The target is a methylphosphotriester-DNA--protein-cysteine methyltransferase family protein from Clostridium.

Target sequence: MILKEEEKWDGVINNDENYDGLFYYGVKTTGIVCKPSCKSKEPLRDNVMFFNSFEEAVDKGFRPCKRCRPDLLTFNPIDELAFKIKELFDSYYSSNIELEEKLNGLGVSQNHMIKVFSDKFGITPVKYINALRIEKALALLENTDDTVINIAFLCGFESTSNFYGFFKKQIGITPSEYRSRL

Starting binder, a nanobody: QVQLVESGGGLVQAGGSLRLSCAASGRPFRVYSDGWFRQAPGKEREFVAAIQSGLDITYYADSVKGRFTISRDNAKNTVYLQMNSLKPEDTAVYYCAARRGFLILDFRAGDIDYWGQGTQVTVSS

The predicted pose of the binder on its target:
């Protein structure tokens, strides 16, 4: 995520908690690093430096503000969003309709969701969901007598043809062949 | 039974390259994620790289990103680690590893189902 210094400064003067975790600011005259929503006295702009992380500020010799405690964030807002997205994928990967509804409830654009997830986990949402679907398909083929048609539906596919193609691409053989060789 | 056999280790000067191979046998289906770990003397075994070739997923430790490339030849059932721009701190025994499953976000040593015997890589200054 790229923010111009003017946008960062606007976040600081407005105490905008939506920027917490996206950047930090240090006041050169005090040596103190704060999060954007800090309620302390507004600094002079000429005394402000921006950092992408709390650790960067510490490396430059800044110490954490005791009032806003930027050192005590257990998750920054971007990390928190990434984990929320992952939870929705883990819970709803087999139903495109339910997943779309839950993702829309987060109030972020599809492009932002993809970027946040991919940056945090190093894998695209599509590849992650496909991994969940194939693992479920393997488990159902191994542990149940369900028909291949039912398994395709349970994994979130709209047709058995799409499921067979996907499964064969990933595993190298058809679902029926996999089950018969168990 | 699954067996993993590493090869390609050796002695190389800093800045040089090596290619490690891991030949797998006893695996009739593409249901594994494969990877490499390394262990320097007196240190714990650490993650290097992982691949799930069916989904075109690769993952690298930060210390090797941009220098190492993991790949897989499905026809030969072999995983490769191309190591470029080698540094003395890359010196270690390198182990091939396999875990059943497709999610490699947590490719941890404790979750590995099969290990190779290891191959020594030594990078001289």
């Amino acid at each position: 995520m790229i923010l111009k210094e003017e946008e960062k400064w606007d976040g600081v003067i407005n105490n905008d908690e939506n920027y917490d975790g996206l950047f930090y600011y240090g006041v050169k005259t005090t040596g103190i690093v704060c999060k954007p929503s800090c309620k302390s006295k507004e600094p002079l702009r000429d005394n402000v430096m921006f950092f992408n992380s709390f650790e960067e500020a510490v490396d430059k010799g800044f110490r954490p503000c005791k009032r806003c405690r930027p050192d005590l964030l257990t998750f920054n807002p971007i990390d928190e969003l990434a984990f929320k997205i992952k939870e929705l994928f883990d819970s709803y990967y087999s139903s495109n309709i339910e997943l779309e509804e839950k993702l829309n409830g987060l109030g972020v654009s599809q492009n932002h969701m993809i970027k946040v997830f991919s940056d945090k986990f190093g894998i695209t949402p599509v590849k992650y969901i496909n991994a969940l679907r194939i693992e479920k398909a393997l488990a159902l083929l191994e542990n149940t007598d369900d028909t291949v048609i039912n398994i395709a539906f349970l994994c979130g596919f709209e047709s058995t043809s799409n499921f067979y193609g996907f499964f064969k691409k990933q595993i190298g053989i058809t679902p029926s062949e996999y089950r018969s060789r168990l | 039974q699954v067996q993993l056999v590493e090869s390609g280790g050796g002695l190389v000067q800093a800045g040089g390259s090596l290619r490690l191979s891991c030949a797998a046998s006893g695996r009739p289906f593409r249901v594994y994620s494969d990877g490499w770990f390394r262990q320097a003397p007196g240190k714990e075994r650490e993650f290097v790289a992982a691949i799930q070739s069916g989904l075109d997923i690769t993952y690298y430790a930060d210390s090797v990103k941009g220098r190492f490339t993991i790949s897989r030849d499905n026809a030969k059932n072999t995983v490769y680690l191309q190591m470029n721009s080698l540094k003395p701190e890359d010196t270690a025994v390198y182990y091939c590893a396999a875990r059943r499953g497709f999610l490699i976000l947590d490719f941890r040593a404790g979750d590995i189902d099969y290990w190779g015997q290891g191959t020594q890589v030594t990078v001289s200054s």

Every structure and every outcome described here was computed with a predictive model, not measured at the bench, and residues are numbered sequentially along each chain.

Trial 1 changed two CDR3 residues of the binder together, R100Q/L105D, and the pair was predicted to be severely damaging, so the parent sequence stayed as it was. In the parent, the binder's Arg100 formed a salt bridge with Glu142 of the target and a hydrogen bond to Tyr178, while Leu105 lay against the target's Phe121 and Tyr128. Neither new side chain was placed reliably. Gln100 gives up the charge facing Glu142, and Asp105 puts a charge where a greasy side chain had been; either could have contributed, and the trial does not separate them.

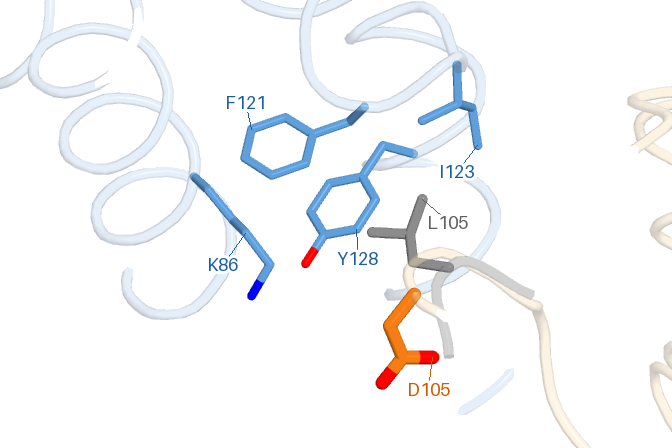
L105D in the binder, with the old side chain in gray, the new one in orange, and target residues Lys86, Phe121, Ile123 and Tyr128 in blue. Only one of the repeated predictions is pictured each time, with dashes for its possible hydrogen bonds; the discussion ignores those that don't recur across predictions.

Trial 2 made a single change in CDR1, R30S, which underperformed the parent sequence in silico by a wide margin and was not kept. Arg30 had used its side chain to hydrogen-bond to the backbone of the target's Lys169 and had rested against Ile171. Ser30 had no dependable position in the model. The likely reason is size: Ser is much shorter than Arg and offers far less for hydrogen bonding or contact.

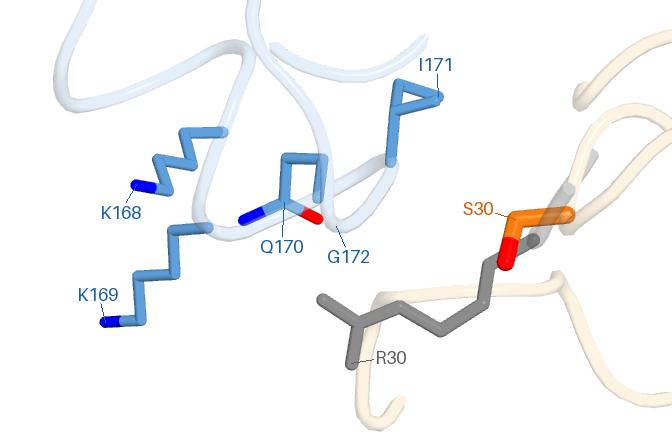
R30S in the binder, beside target residues Lys168, Lys169, Gln170, Ile171 and Gly172.

Trial 3 tested G54N in CDR2, and the calculation rated it about level with the parent sequence, which was retained. Gly54 had made a backbone hydrogen bond to Gln170 of the target. Asn54 hydrogen-bonded to the backbone of that same residue through its side chain and also touched it. One polar link thus replaced another, which may be why the change was tolerated without a gain.

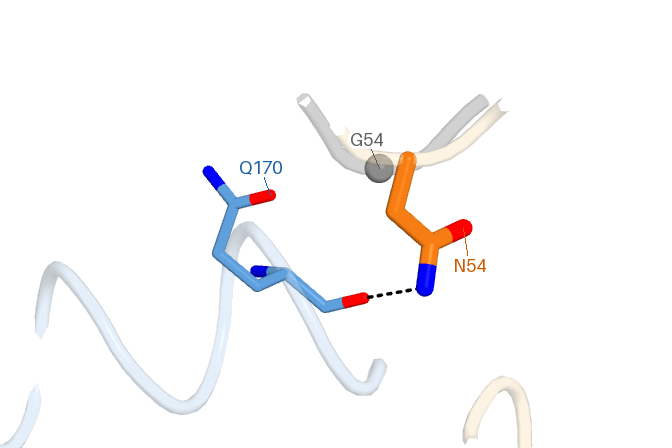
G54N in the binder, beside target residue Gln170.

Trial 4 joined a CDR1 change to a CDR2 change, R30T/L55Y, and the modelled interface deteriorated sharply; the parent sequence was unchanged. Thr30 kept no steady contact with the target, so the links to Lys169 and Ile171 were gone. Leu55 had touched the target's Asn130, Ala131 and Gln170 and had made a backbone hydrogen bond to Gln170; Tyr55 kept only a contact with Gln170. Binder residues Val31, Gly54 and Asp56 also lost contacts, while Leu105 gained one with Lys86. Thr's small side chain is a plausible contributor, but the effect of Tyr55 cannot be isolated.

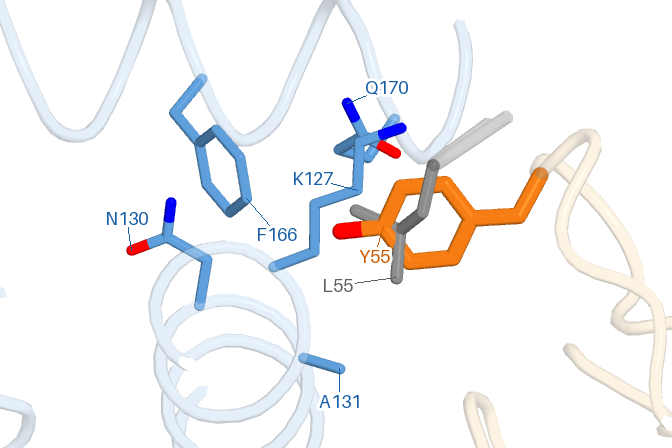
L55Y in the binder, beside target residues Lys127, Asn130, Ala131, Phe166 and Gln170.

Trial 5 paired CDR2 and CDR3 changes, L55R/F102Y, and was strongly disfavored by the calculation, leaving the parent sequence in place. Phe102 had been surrounded by the target's Ala131, Ile134, Glu135, Leu138 and Ile171, with a backbone hydrogen bond to Glu135, and Leu55 had sat near Asn130, Ala131 and Gln170. Neither replacement had a trustworthy position. Arg55 may have been too bulky and too charged for a spot that Leu had occupied, though the blame cannot be divided between the two changes.

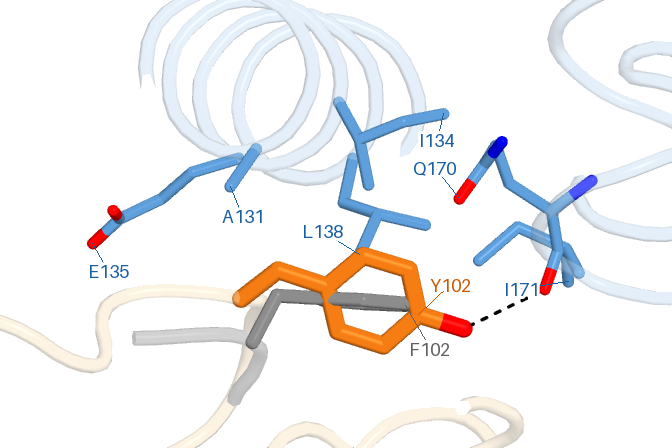
F102Y in the binder, beside target residues Ala131, Ile134, Glu135, Leu138, Gln170 and Ile171.

Trial 6 returned to CDR1 with R30K alone, and this was predicted to diminish binding greatly, so it was not carried forward. The contacts at stake were again the side-chain hydrogen bond to the backbone of the target's Lys169 and the contact with Ile171, and the model could not settle Lys30 in their place. Because Lys keeps the positive charge, charge alone was evidently not enough here; Arg's greater capacity for hydrogen bonding probably matters.

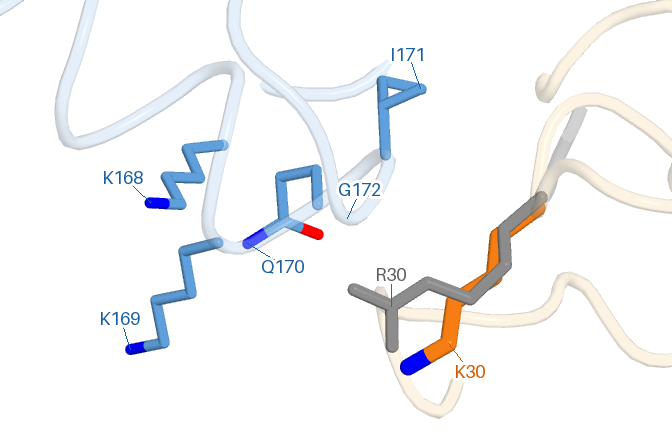
R30K in the binder, beside target residues Lys168, Lys169, Gln170, Ile171 and Gly172.

Trial 7 combined two CDR3 changes, F102Y/L105I, and the result fell far below the parent sequence in the prediction; the parent stood. Tyr102 still touched the target's Ala131, Ile134, Glu135 and Ile171 and gained a hydrogen bond to Gln170, but it lost Leu138 and the backbone hydrogen bond to Glu135. Ile105 kept Phe121 and Tyr128 and added Lys86. Gly54 of the binder lost its backbone hydrogen bond to Gln170. With so much contact preserved, these differences do not account for so large a drop.

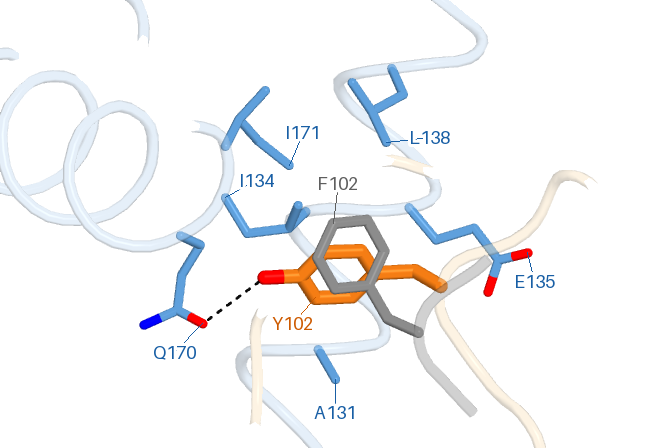
F102Y in the binder, beside target residues Ala131, Ile134, Glu135, Leu138, Gln170 and Ile171.

Trial 8 changed neighboring CDR3 residues, G101A/F102N, and the pair was predicted to be heavily damaging, so neither was adopted. Gly101 had made only marginal contact with the target's Glu135, whereas Phe102 had touched Ala131, Ile134, Glu135, Leu138 and Ile171. The model offered no reliable position for either new residue. Asn lacks Phe's aromatic ring, and that loss may have hurt, although Ala101 was never tested apart from it.

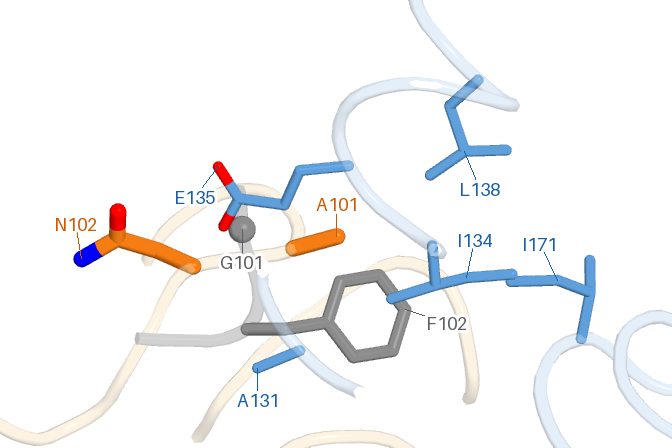
G101A and F102N laid onto the earlier design's pose, beside target residues Ala131, Ile134, Glu135, Leu138 and Ile171.

Trial 9 made one CDR2 change, D56P, and the modelled interface improved; Pro56 therefore entered the parent sequence. Asp56 had contributed a backbone hydrogen bond to the target's Lys127, and Pro56 had no steady contact of its own. Elsewhere, Leu55 reached Lys169 but lost Ala131, Tyr59 met Phe121, and Leu105 met Lys86, while Gly54 lost its hydrogen bond to Gln170. Pro is conformationally restricted, so it may have helped by steadying the loop, but the contacts do not prove that.

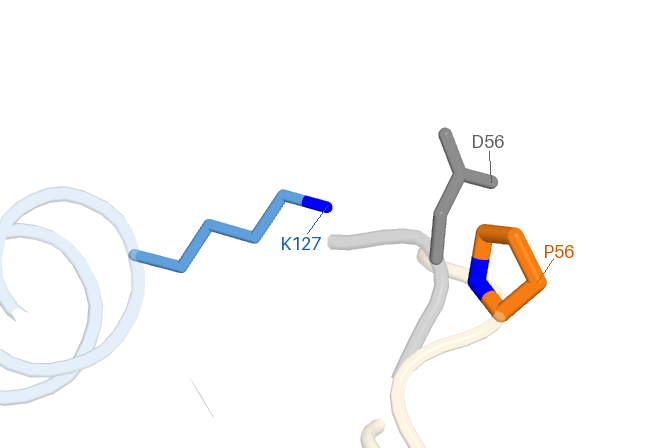
D56P in the binder, beside target residue Lys127.

Trial 10 put R30I/D106Y into the new parent sequence, and the combination was far less favored than that parent, which remained in use. Arg30 still hydrogen-bonded to the backbone of the target's Lys169 and touched Ile171, and Asp106 in CDR3 formed a salt bridge with Lys86. Neither replacement was confidently positioned. Ile cannot supply side-chain hydrogen bonds and Tyr lacks Asp's negative charge, so both losses are plausible causes, unseparated here.

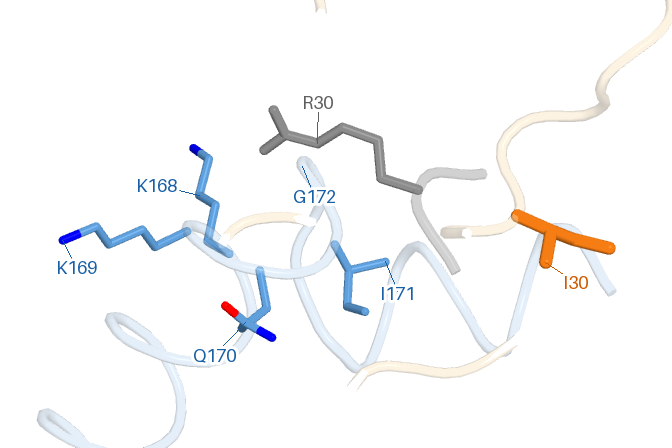
R30I laid onto the earlier design's pose, beside target residues Lys168, Lys169, Gln170, Ile171 and Gly172.

Trial 11 tested R30K/L103E, and the calculation marked it down heavily; the parent sequence did not change. Leu103 in CDR3 had nestled among the target's Tyr128, Ala131, Leu132 and Glu135, with a backbone hydrogen bond to Glu135. Both new side chains lacked a dependable position. Glu103 would bring a negative charge toward the target's own Glu135, a likely penalty, but Lys30 had already done badly alone, so the share due to Glu103 is unknown.

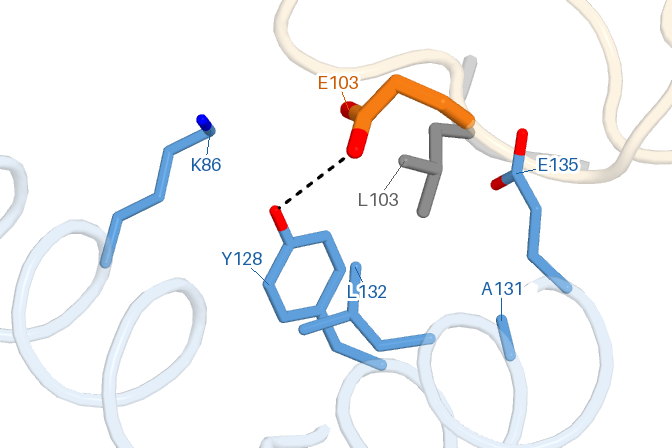
L103E in the binder, beside target residues Lys86, Tyr128, Ala131, Leu132 and Glu135.

Trial 12 made the single CDR3 change L105W, which was predicted to be roughly neutral, and the parent sequence was kept. Leu105 by then touched the target's Lys86, Phe121, Ile123 and Tyr128. Trp105 held on to the last three and added a side-chain hydrogen bond to the backbone of Phe121. In exchange, the binder's Ile57, Tyr59 and Phe102 lost contacts with Lys127, Phe121 and Ala131 respectively. A large aromatic side chain seems to suit this hydrophobic patch about as well as Leu does.

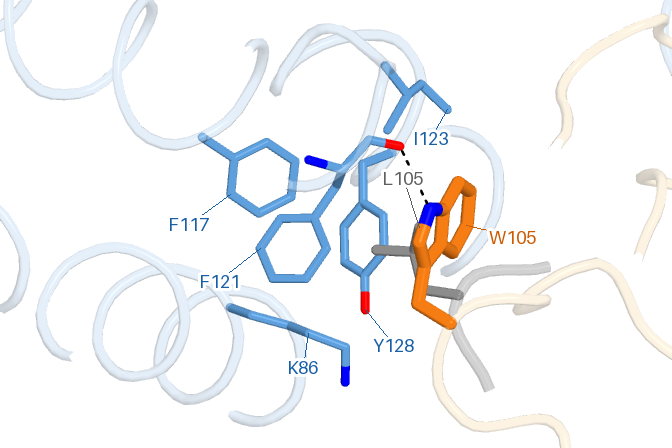
L105W in the binder, beside target residues Lys86, Phe117, Phe121, Ile123 and Tyr128.

Trial 13 joined L55A in CDR2 to F102H in CDR3, and the pair outperformed the parent sequence in silico, so both changes were carried forward. Leu55 had touched the target's Phe166, Lys169 and Gln170; Ala55 had no steady contact. His102 kept Ala131, Ile134 and Gln170 but gave up Glu135, Leu138 and Ile171. Arg30 gained hydrogen bonds with Gln170 and Ile171, and Arg100 gained contact with Leu138 while losing its hydrogen bond to Tyr178. The stronger engagement of Arg30 may have offset the losses, but which change helped is unresolved.

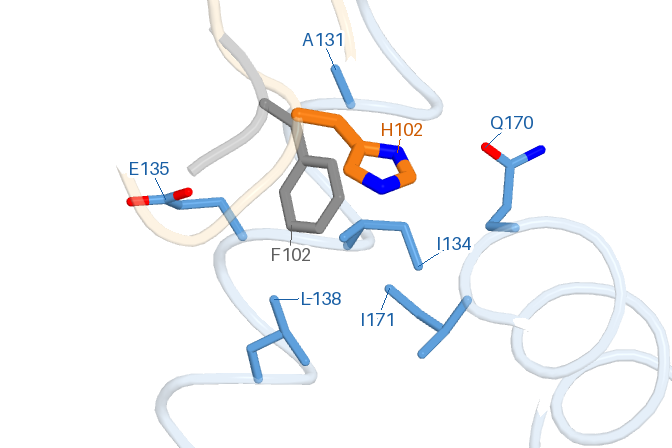
F102H in the binder, beside target residues Ala131, Ile134, Glu135, Leu138, Gln170 and Ile171.

Trial 14 applied R30Q/Q52D to the updated parent sequence and was predicted to weaken binding substantially; the parent was left alone. Arg30 now hydrogen-bonded through its side chain to the backbone of the target's Lys169 and Gln170, paired backbone to backbone with Ile171, and touched that residue too. Gln52 in CDR2 had only slight contact with Ile123 and Ala131. Neither new residue was placed with confidence. Gln lacks Arg's charge and has less hydrogen-bonding capacity, a probable factor, with Asp52's part unknown.

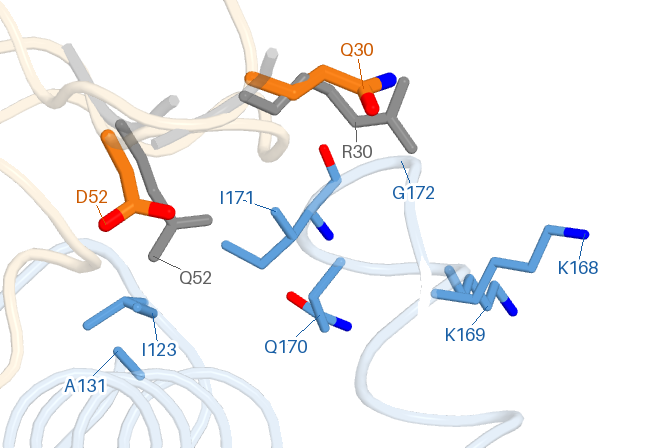
R30Q and Q52D laid onto the earlier design's pose, beside target residues Ile123, Ala131, Lys168, Lys169, Gln170, Ile171 and Gly172.

Trial 15 combined Y59W in CDR2 with L105R in CDR3, and the modelled interface worsened markedly, so the parent sequence was retained. Tyr59 had rested against the target's Phe121, and Leu105 against Lys86, Phe121, Ile123 and Tyr128. The model found no reliable position for either replacement. Arg105 would set a positive charge near the target's Lys86 and among hydrophobic side chains, which probably counted against it, but Trp59 was not tested separately.

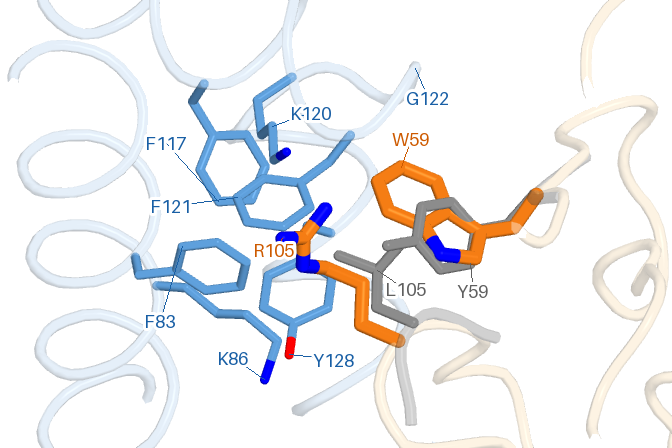
Y59W and L105R laid onto the earlier design's pose, beside target residues Phe83, Lys86, Phe117, Lys120, Phe121, Gly122 and Tyr128.

The overall best was the sequence from trial 13, which differs from the start by L55A/D56P/F102H and is predicted to be far better than it.

Best binder: QVQLVESGGGLVQAGGSLRLSCAASGRPFRVYSDGWFRQAPGKEREFVAAIQSGAPITYYADSVKGRFTISRDNAKNTVYLQMNSLKPEDTAVYYCAARRGHLILDFRAGDIDYWGQGTQVTVSS

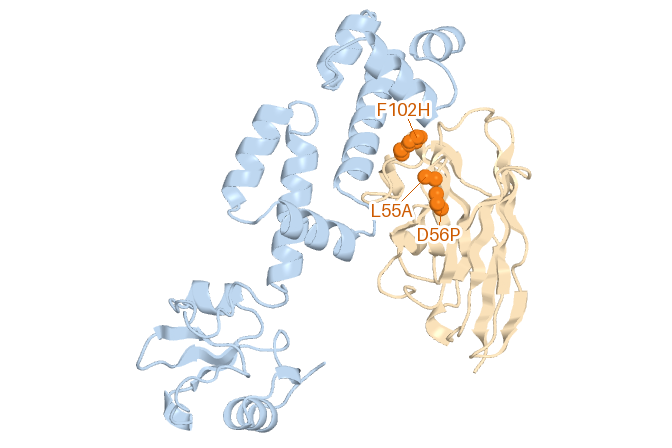
The whole complex, with the target in pale blue, the binder in pale orange, and the changed side chains Ala55, Pro56 and His102 as orange spheres.

What the predictions favor most clearly is Arg at binder position 30, where it meets the backbone of the target's Lys169 and Gln170. Ser and Lys each did badly there alone, and Thr, Ile and Gln did badly in company. Position 105 calls for a hydrophobic side chain against Phe121, Ile123 and Tyr128: Leu and Trp were about equal, while Asp and Arg appeared only in disfavored pairs, as did Ile. Leu103 fills a similar role beside Tyr128, Ala131 and Leu132, and a negative charge there is best avoided near Glu135, though that advice rests on a paired trial.

Charge matching also appears to matter. In the best model, the binder's Arg99 and Arg100 form salt bridges with the target's Glu135 and Glu142, and Asp106 does so with Lys86, although no trial tested any of these alone. In CDR2, Pro56 was favored on its own, and position 54 accepted Gly or Asn. Ala55 and His102 are supported only as a pair; Tyr or Arg at 55, and Tyr or Asn at 102, occurred only in combinations that were strongly disfavored. Phe29, Ile57 and Tyr59 add hydrophobic or aromatic contact at the edges and are reasonable to keep.